Designing an antibody Fv against SpoVG

An arginine on a loop marks this site on SpoVG, a putative bacterial septation protein. Nearby lie a serine-bearing loop and strands with hydrophobic side chains.

Target sequence: MQITDVKIRKVATEGRMKALASITLDHEFVVHDLRIIEGSSGLFVAMPSKRTPEGIFRDIAHPINGEMRQKVEAAVLETYSNMDVEILDPQHVSYGTHE

Starting Fv: VH: EVQLVQSGAEVKKPGASVKVSCKASGYTSTDDEMYWVRQAPGQGLEWIGEIFPQYNYTNFNEKFKSRATLTVDTSTSTAYLELSSLRSEDTAVYYCARWDEEHYWGQGTLVTVSS VL: DIQMTQSPSSLSASVGDRVTITCKASQNIGNSLAWFQQKPGKAPKGLIRSASILDSGVPSRFSGSGSGTDFTLTISSLQPEDFATYYCQQGNRSGMTFGQGTKVEIK

Folding the sequences together gives this model.
Amino acid sequence: MQITDVKIRKVATEGRMKALASITLDHEFVVHDLRIIEGSSGLFVAMPSKRTPEGIFRDIAHPINGEMRQKVEAAVLETYSNMDVEILDPQHVSYGTHE
Amino acid sequence: EVQLVQSGAEVKKPGASVKVSCKASGYTSTDDEMYWVRQAPGQGLEWIGEIFPQYNYTNFNEKFKSRATLTVDTSTSTAYLELSSLRSEDTAVYYCARWDEEHYWGQGTLVTVSS
Amino acid sequence: DIQMTQSPSSLSASVGDRVTITCKASQNIGNSLAWFQQKPGKAPKGLIRSASILDSGVPSRFSGSGSGTDFTLTISSLQPEDFATYYCQQGNRSGMTFGQGTKVEIK
Repeated sequence: MQITDVKIRKVATEGRMKALASITLDHEFVVHDLRIIEGSSGLFVAMPSKRTPEGIFRDIAHPINGEMRQKVEAAVLETYSNMDVEILDPQHVSYGTHE
Repeated sequence: EVQLVQSGAEVKKPGASVKVSCKASGYTSTDDEMYWVRQAPGQGLEWIGEIFPQYNYTNFNEKFKSRATLTVDTSTSTAYLELSSLRSEDTAVYYCARWDEEHYWGQGTLVTVSS
Repeated sequence: DIQMTQSPSSLSASVGDRVTITCKASQNIGNSLAWFQQKPGKAPKGLIRSASILDSGVPSRFSGSGSGTDFTLTISSLQPEDFATYYCQQGNRSGMTFGQGTKVEIK
């Protein structure tokens, strides 16, 4: 399974959340609402999740093995680091080449 | 003011488990992030791992991954480190810490592992 | 794993001295480096984040510099309360690592 596009929108907050991301898989499937978070051990990518009625946070889409998780994280963080050269308006961030 | 208050000292035998608690207060962030560090007597600082419960995320030093469990009770803002299969080399002061722009540390919990 | 090597391991200095401690990362970590102070029997205390930004309440005699692999903590005029062990810490990738510490002792 290949990650065929990554779109990122930087957020202009001072908090831990640095950006929102979307990934396209095999040119055919898009997952929205990935988050780039600054943790104490560096940046990581949180999967889209929702709070259950019980108050637990559960991923609604996620890699099911470590190899795929590493692939998703590497693709998103590499795209993010390349954007650090540009100062972007957080309200009107252009998502990559995907329509 | 951010405050982290840890549970008291523990004495354990080799092969046992220990669970250290860390109650956090005084932050306004919407997450309950916590990381854990230990310091053996006369030694430097060694990172154990971190947890972000709201992002369903944990990350561990590979050395501890098979024996350490991190949890957070978000209703009480209390983090827990459980370390199993204890050895004498696990004798250390265990710190919880929170990174929120700056670093905040608990007072430490001495865990002694002796036969 | 990213190794952090501090120099020196210890030093002796007098009140008023300028003290420099270095930290070398085994890989480029950008500016993702923090400095901590620890006194005997106490938890570590944050001094500097992002290589050069002072934490709240930290005296201006402390400064940090560097990026990439080579970093420096400087105390411009050592005070009696500055005798402690200092650690650098990276949190850029693959977890957090600390330097081995630099003990600053009274001469």

Antibody residues are marked HC (heavy chain) or LC (light chain) and numbered sequentially along each chain; unmarked residues, such as that arginine, Arg16, are the target's. All structures and outcomes here are computed, and none has been confirmed by experiment. Each variant is made from, and compared with, the incumbent, the best design so far.

1. Problem: Suppose we introduce tyrosine in place of HC Asn56. What happens to binding? Solution: Predicted binding decreases, so the starting design remains the incumbent. The asparagine only grazes Phe57 and Asp59. A large ring may fit poorly there, but the variant has no reliable pose to show it.

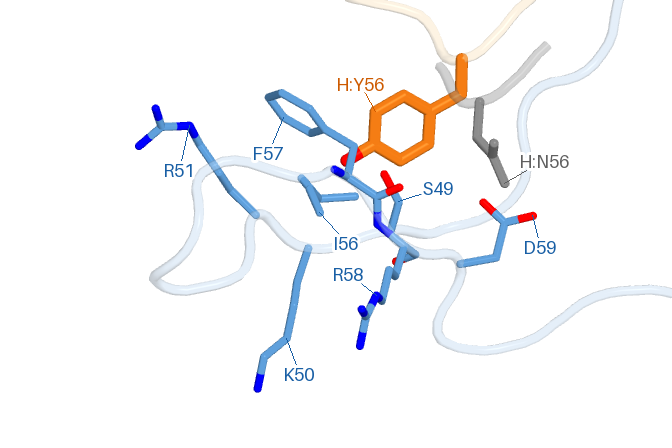
Tyrosine (orange) in place of HC Asn56 (gray), laid onto the incumbent's pose, with target residues including Phe57 and Asp59 in blue. Here and below, any dashes link polar atoms that lie close in one sampled model; the text counts only contacts that most of the models share.

2. Problem: Would leucine in place of LC Gly91 and tyrosine in place of LC Asn92 disrupt binding? Solution: Yes, predicted binding is severely disrupted, and both swaps are dropped. The glycine makes a backbone hydrogen bond with Gly42, while the asparagine brushes Ser41 and Gly42. The new contacts are uncertain, but added bulk could hold the loops apart.

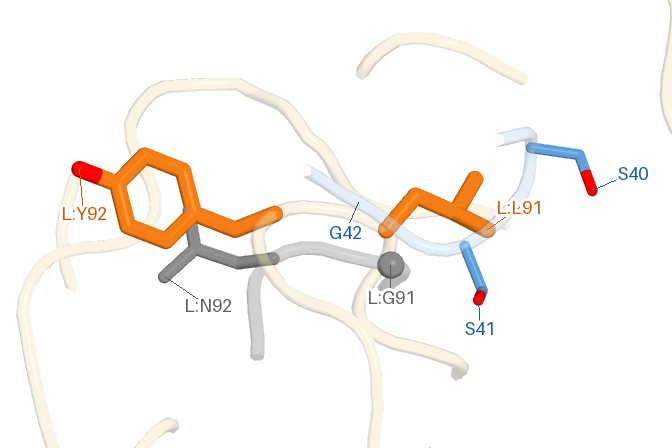
Leucine in place of LC Gly91 and tyrosine in place of LC Asn92, with Ser40, Ser41 and Gly42.

3. Problem: Does binding get worse or better with lysine in place of HC Tyr55 and proline in place of HC Asn56? Solution: Much worse, the prediction says, and the incumbent stays. The tyrosine lies against Ile37, Phe44 and Ala46. No dependable pose emerges; lysine's charge may suit that hydrophobic patch badly, or proline may distort the loop.

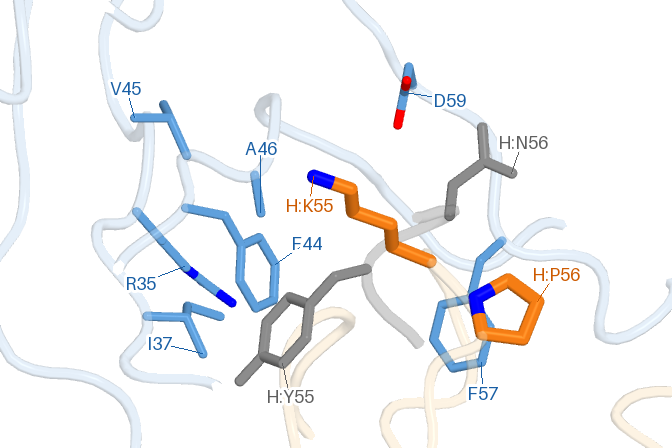
Lysine in place of HC Tyr55 and proline in place of HC Asn56, with Ile37, Phe44, Ala46 and Phe57.

4. Problem: We introduce valine in place of LC Asn92 and threonine in place of LC Gly95. What happens to binding? Solution: Predicted binding stays about level, so neither is kept. The valine turns a glancing contact into a backbone hydrogen bond with Ser41, and LC Ser94 gains one too. Threonine, like glycine, only skims Ser41. HC Phe52 loses contact with Ile37, perhaps offsetting the gains.

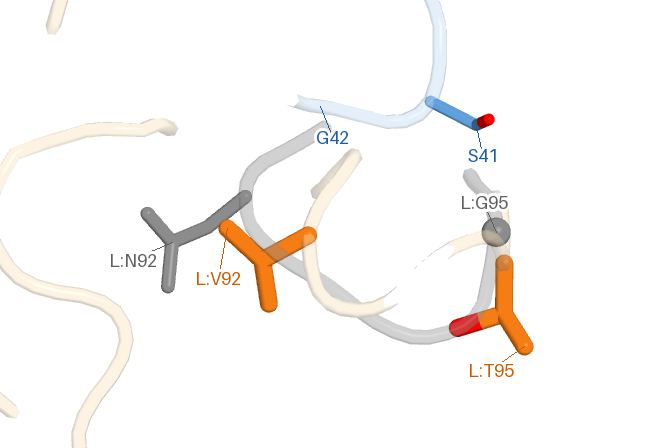
Valine in place of LC Asn92 and threonine in place of LC Gly95, with Ser41 and Gly42.

5. Problem: Would tryptophan in place of HC Phe52 and phenylalanine in place of HC Tyr55 disrupt binding? Solution: Yes, modelled binding weakens, and the incumbent stands. HC Phe52 nestles among Arg16, Ile37, Gly39 and Phe44, sharing the tyrosine's patch. The variant cannot be placed reliably, but the larger ring or missing hydroxyl might spoil the fit.

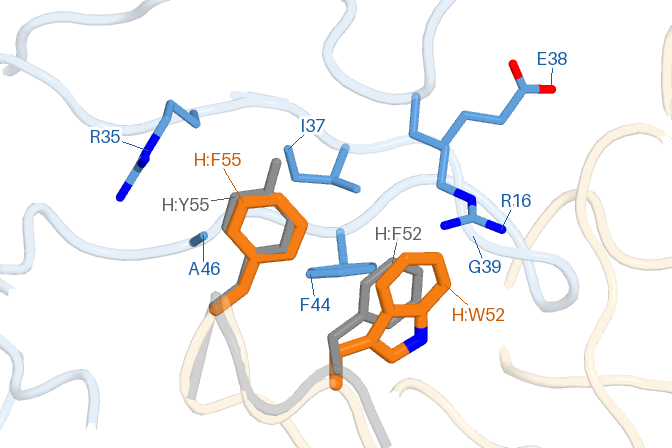
Tryptophan in place of HC Phe52 and phenylalanine in place of HC Tyr55, with Arg16, Ile37 and Phe44.

6. Problem: Is binding worse or better with serine in place of HC Asp31 and leucine in place of HC Tyr55? Solution: It is predicted to be far worse, so both are discarded. Neutral serine cannot keep the aspartate's salt bridge to Arg16, and leucine lacks the flat ring that covers the hydrophobic patch. With the pose unresolved, either loss could be responsible.

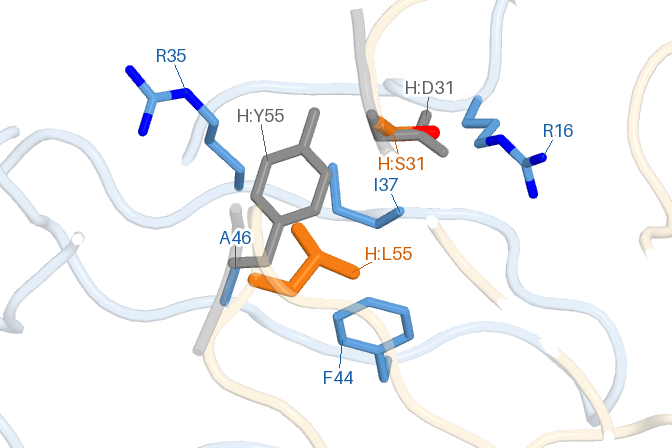
Serine in place of HC Asp31 and leucine in place of HC Tyr55, laid onto the incumbent's pose, with Arg16, Ile37 and Phe44.

7. Problem: Suppose we put aspartate in place of HC Ser29 and proline in place of HC Tyr57. What happens to binding? Solution: Predicted binding falls sharply, and neither is kept. The serine hardly reaches Arg16, whereas the tyrosine rests on Phe44. Losing that ring and constraining the backbone is a plausible cause, though no trustworthy pose confirms it.

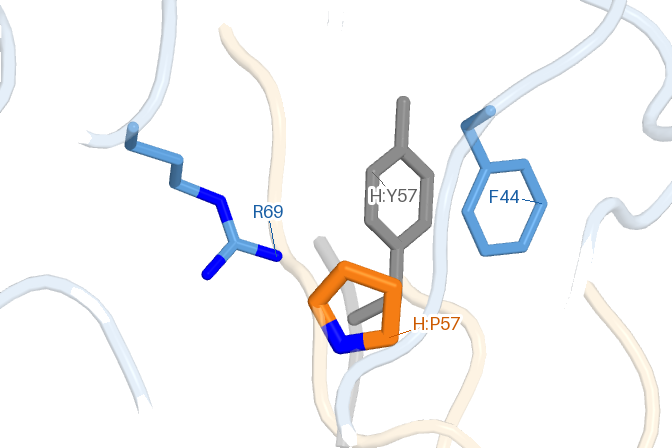
Proline in place of HC Tyr57, with Phe44 and Arg69.

8. Problem: Would histidine in place of HC Tyr57 disrupt binding? Solution: No, it enhances predicted binding, and this variant becomes the incumbent. Histidine keeps the Phe44 contact. HC Glu50 gains a hydrogen bond to the Ser41 backbone and HC Asn56 to the Phe57 backbone, while HC Phe52 leaves Gly39. The smaller ring may let its neighbours settle more favorably.

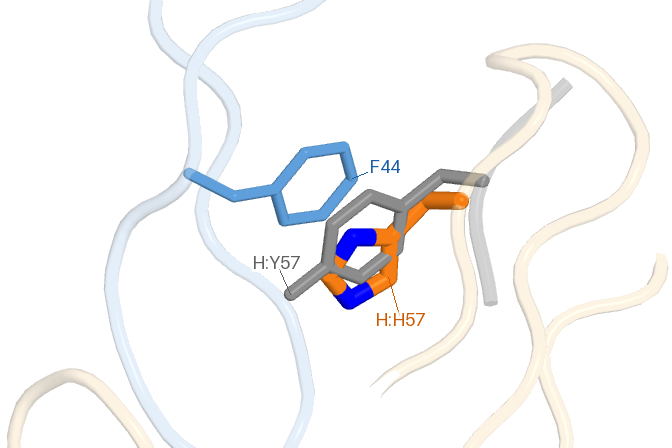
Histidine in place of HC Tyr57, with Phe44.

9. Problem: Does binding get worse or better with threonine in place of HC His57? Solution: Far worse, by prediction, so histidine stays. The new pose is uncertain, but a short, branched side chain probably cannot match a flat ring against Phe44.

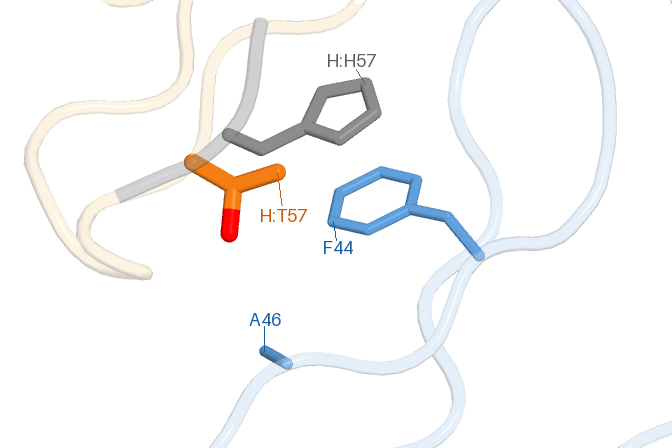
Threonine in place of HC His57, with Phe44 and Ala46.

10. Problem: We introduce glutamate in place of HC Arg98. What happens to binding? Solution: Computed binding hardly moves, and the arginine stays. The swap removes a positive charge near Arg16, but glutamate finds no lasting partner. HC Asp31 also moves its salt bridge from Arg16 to Arg51, so the effects may cancel.

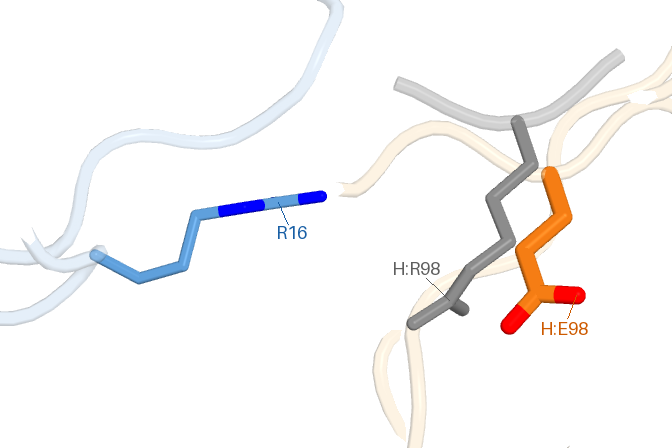
Glutamate in place of HC Arg98, with Arg16.

11. Problem: Would glycine in place of HC Asn56 and tyrosine in place of LC Gly95 disrupt binding? Solution: Yes, predicted binding suffers greatly, and both are dropped. In the incumbent, the asparagine hydrogen-bonds to Asp59 and the Phe57 backbone. Glycine may forfeit those bonds, or tyrosine may crowd Ser41; no clear pose settles it.

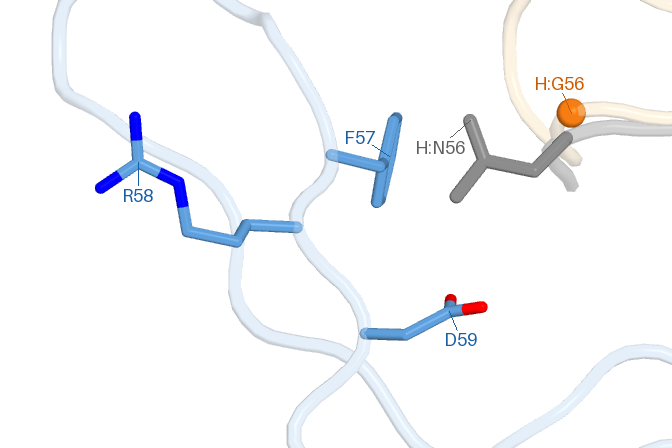
Glycine in place of HC Asn56, with Phe57, Arg58 and Asp59.

12. Problem: Is binding worse or better with glycine in place of HC Asn56 and phenylalanine in place of LC Met96? Solution: It is expected to be much worse, and the incumbent holds. Flexible methionine fits against Ser40, where a rigid ring might not. The pose is again doubtful, and the recurring glycine is suspect, though not tested alone.

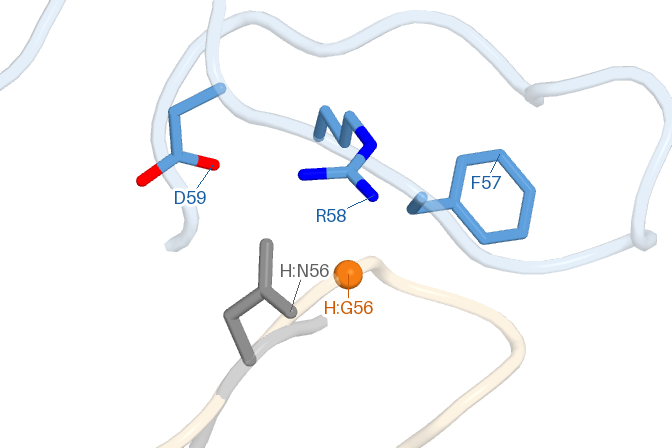
Glycine in place of HC Asn56, shown with Phe57 through Asp59.

13. Problem: Suppose we introduce tyrosine in place of HC Glu101 and isoleucine in place of LC Gly95. What happens to binding? Solution: Predicted binding increases, and both swaps carry forward. The glutamate has no stable contact, whereas tyrosine hydrogen-bonds to the Glu14 backbone. Isoleucine still only brushes Ser41, but LC Asn92 and LC Ser94 gain backbone bonds to it. Together these gains apparently outweigh HC Glu50's lost bonds to the Ser40 and Ser41 backbones.

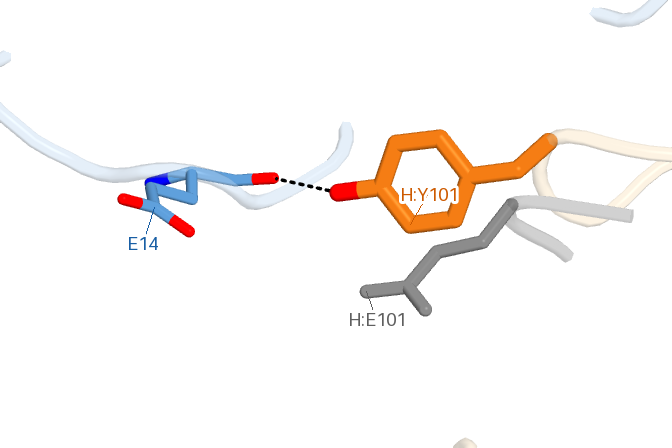
Tyrosine in place of HC Glu101, with Glu14.

14. Problem: Would arginine in place of HC Gln54 and glycine in place of LC Ser94 disrupt binding? Solution: No, the pair enhances modelled binding and joins the incumbent. Arginine keeps glutamine's contact with Phe57, despite approaching the positive Arg35, and glycine keeps serine's backbone bond with Ser41. HC Glu50, HC Asn59 and LC Arg93 gain hydrogen bonds to Ser41, which may more than repay HC Asp31's lost salt bridge to Arg16.

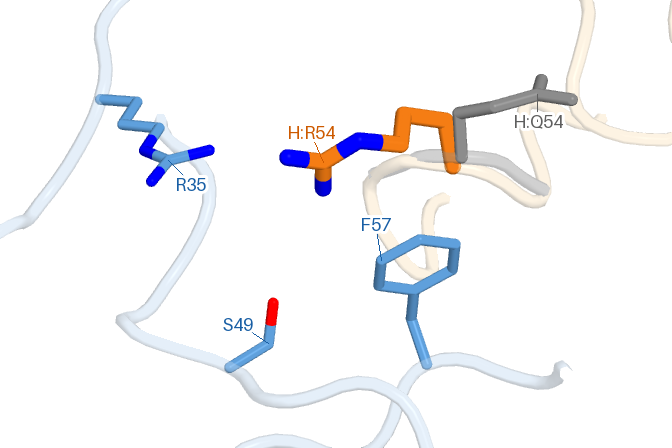
Arginine in place of HC Gln54, with Arg35, Ser49 and Phe57.

15. Problem: Does binding get worse or better with isoleucine in place of HC His57 and threonine in place of LC Gly91? Solution: Much worse, as computed, so neither is kept. Isoleucine still meets Phe44, and threonine forms a backbone bond with Gly42, which the glycine now only grazes. However, HC Glu50, HC Asn59 and LC Asn92 lose bonds to Ser41, a likely source of the decline.

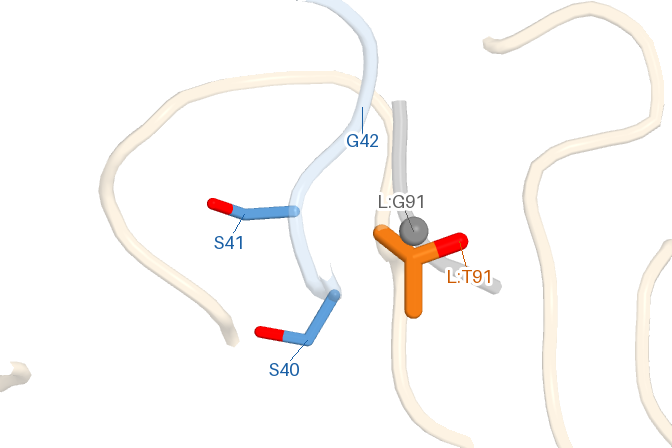
Threonine in place of LC Gly91, with Ser40, Ser41 and Gly42.

16. Problem: We put tryptophan in place of HC Pro53. What happens to binding? Solution: Predicted binding decreases, and proline stays. Proline lightly touches Phe57, while tryptophan makes no consistent contact. HC Asp32 gains a salt bridge to Arg16, but HC Glu50 and HC Asn59 lose bonds to Ser41, suggesting that proline helps shape their loop.

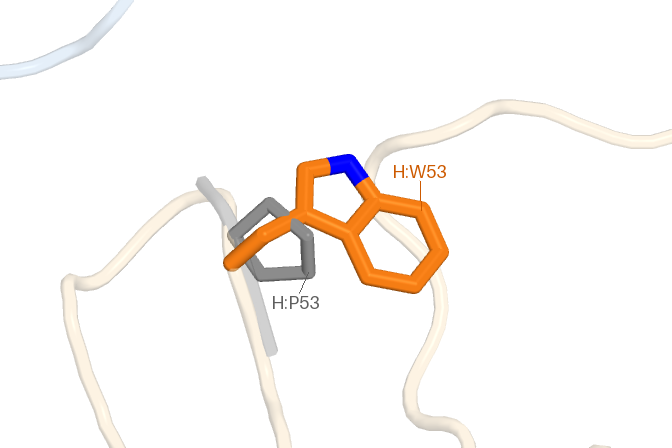
Tryptophan in place of HC Pro53, with no target residue near enough to draw.

17. Problem: Would tryptophan in place of HC Asp31 and histidine in place of LC Gly91 disrupt binding? Solution: Yes, predicted binding drops steeply, and the incumbent remains. Both enlarge slight contacts: tryptophan covers Gly55, Ile56 and Phe57, and histidine presses on Ser41 and makes a backbone bond with Gly42. Yet HC Trp99 leaves Gly39 and Ser40, and HC Tyr101 loses a hydrogen bond to Glu38. The bulk may displace more valuable contacts.

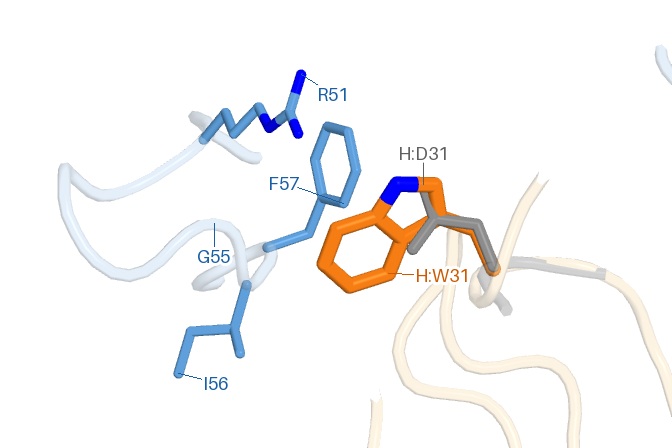
Tryptophan in place of HC Asp31, with Arg51, Gly55, Ile56 and Phe57.

18. Problem: Is binding worse or better with threonine in place of HC Glu50 and leucine in place of HC Tyr55? Solution: Far worse, in the prediction, and both are rejected. Threonine, probably too short, loses glutamate's hydrogen bonds to Ser40 and Ser41. The pose shifts: leucine keeps Ile37 but trades Phe44 and Ala46 for Arg16 and Met17, and HC Glu33 loses its salt bridge to Arg16. Either swap could drive this.

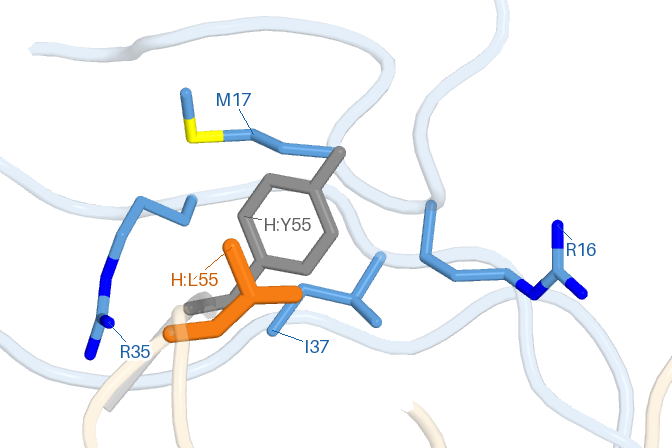
Leucine in place of HC Tyr55, with the incumbent laid onto the new pose, beside Arg16, Met17, Arg35 and Ile37.

The best design is variant 14, predicted to bind far better than the start. It carries HC Arg54, HC His57, HC Tyr101, LC Gly94 and LC Ile95.

Final Fv: VH: EVQLVQSGAEVKKPGASVKVSCKASGYTSTDDEMYWVRQAPGQGLEWIGEIFPRYNHTNFNEKFKSRATLTVDTSTSTAYLELSSLRSEDTAVYYCARWDYEHYWGQGTLVTVSS VL: DIQMTQSPSSLSASVGDRVTITCKASQNIGNSLAWFQQKPGKAPKGLIRSASILDSGVPSRFSGSGSGTDFTLTISSLQPEDFATYYCQQGNRGIMTFGQGTKVEIK

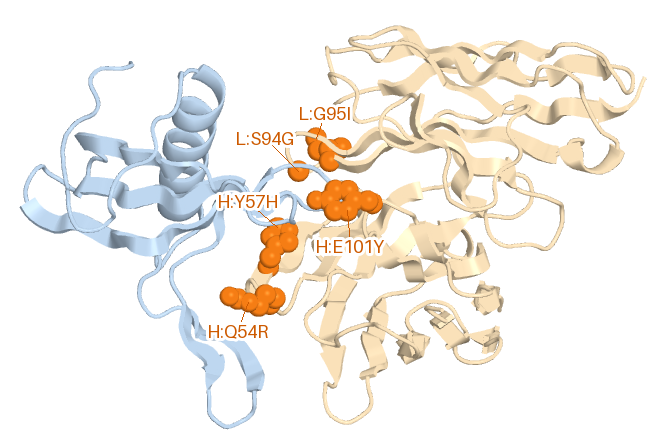
The final complex, with the target pale blue, the binder pale orange and the changed side chains as orange spheres.

The predictions favor a binder that meets Arg16 with an acid, HC Glu33, and with the aromatic rings of HC Phe52, HC Trp99 and HC Tyr101. They also favor rings over the patch of Ile37, Phe44 and Ala46, supplied by HC Phe52, HC Tyr55 and HC His57. Only the last was varied alone, with histidine outperforming tyrosine and threonine. Beside them, the small polar HC Asn56 bonds to Asp59.

At Ser40 and Ser41, the predictions favor hydrogen bonding: a long acid at HC Glu50 reaches both, while the amide of HC Asn59 and the backbone of LC residues 92 to 95 hold Ser41. They disfavor a bulky ring in place of HC Pro53 or HC Asn56. Replacing HC Glu50, HC Tyr55 or LC Gly91 also looks unfavorable, although that evidence comes only from paired swaps.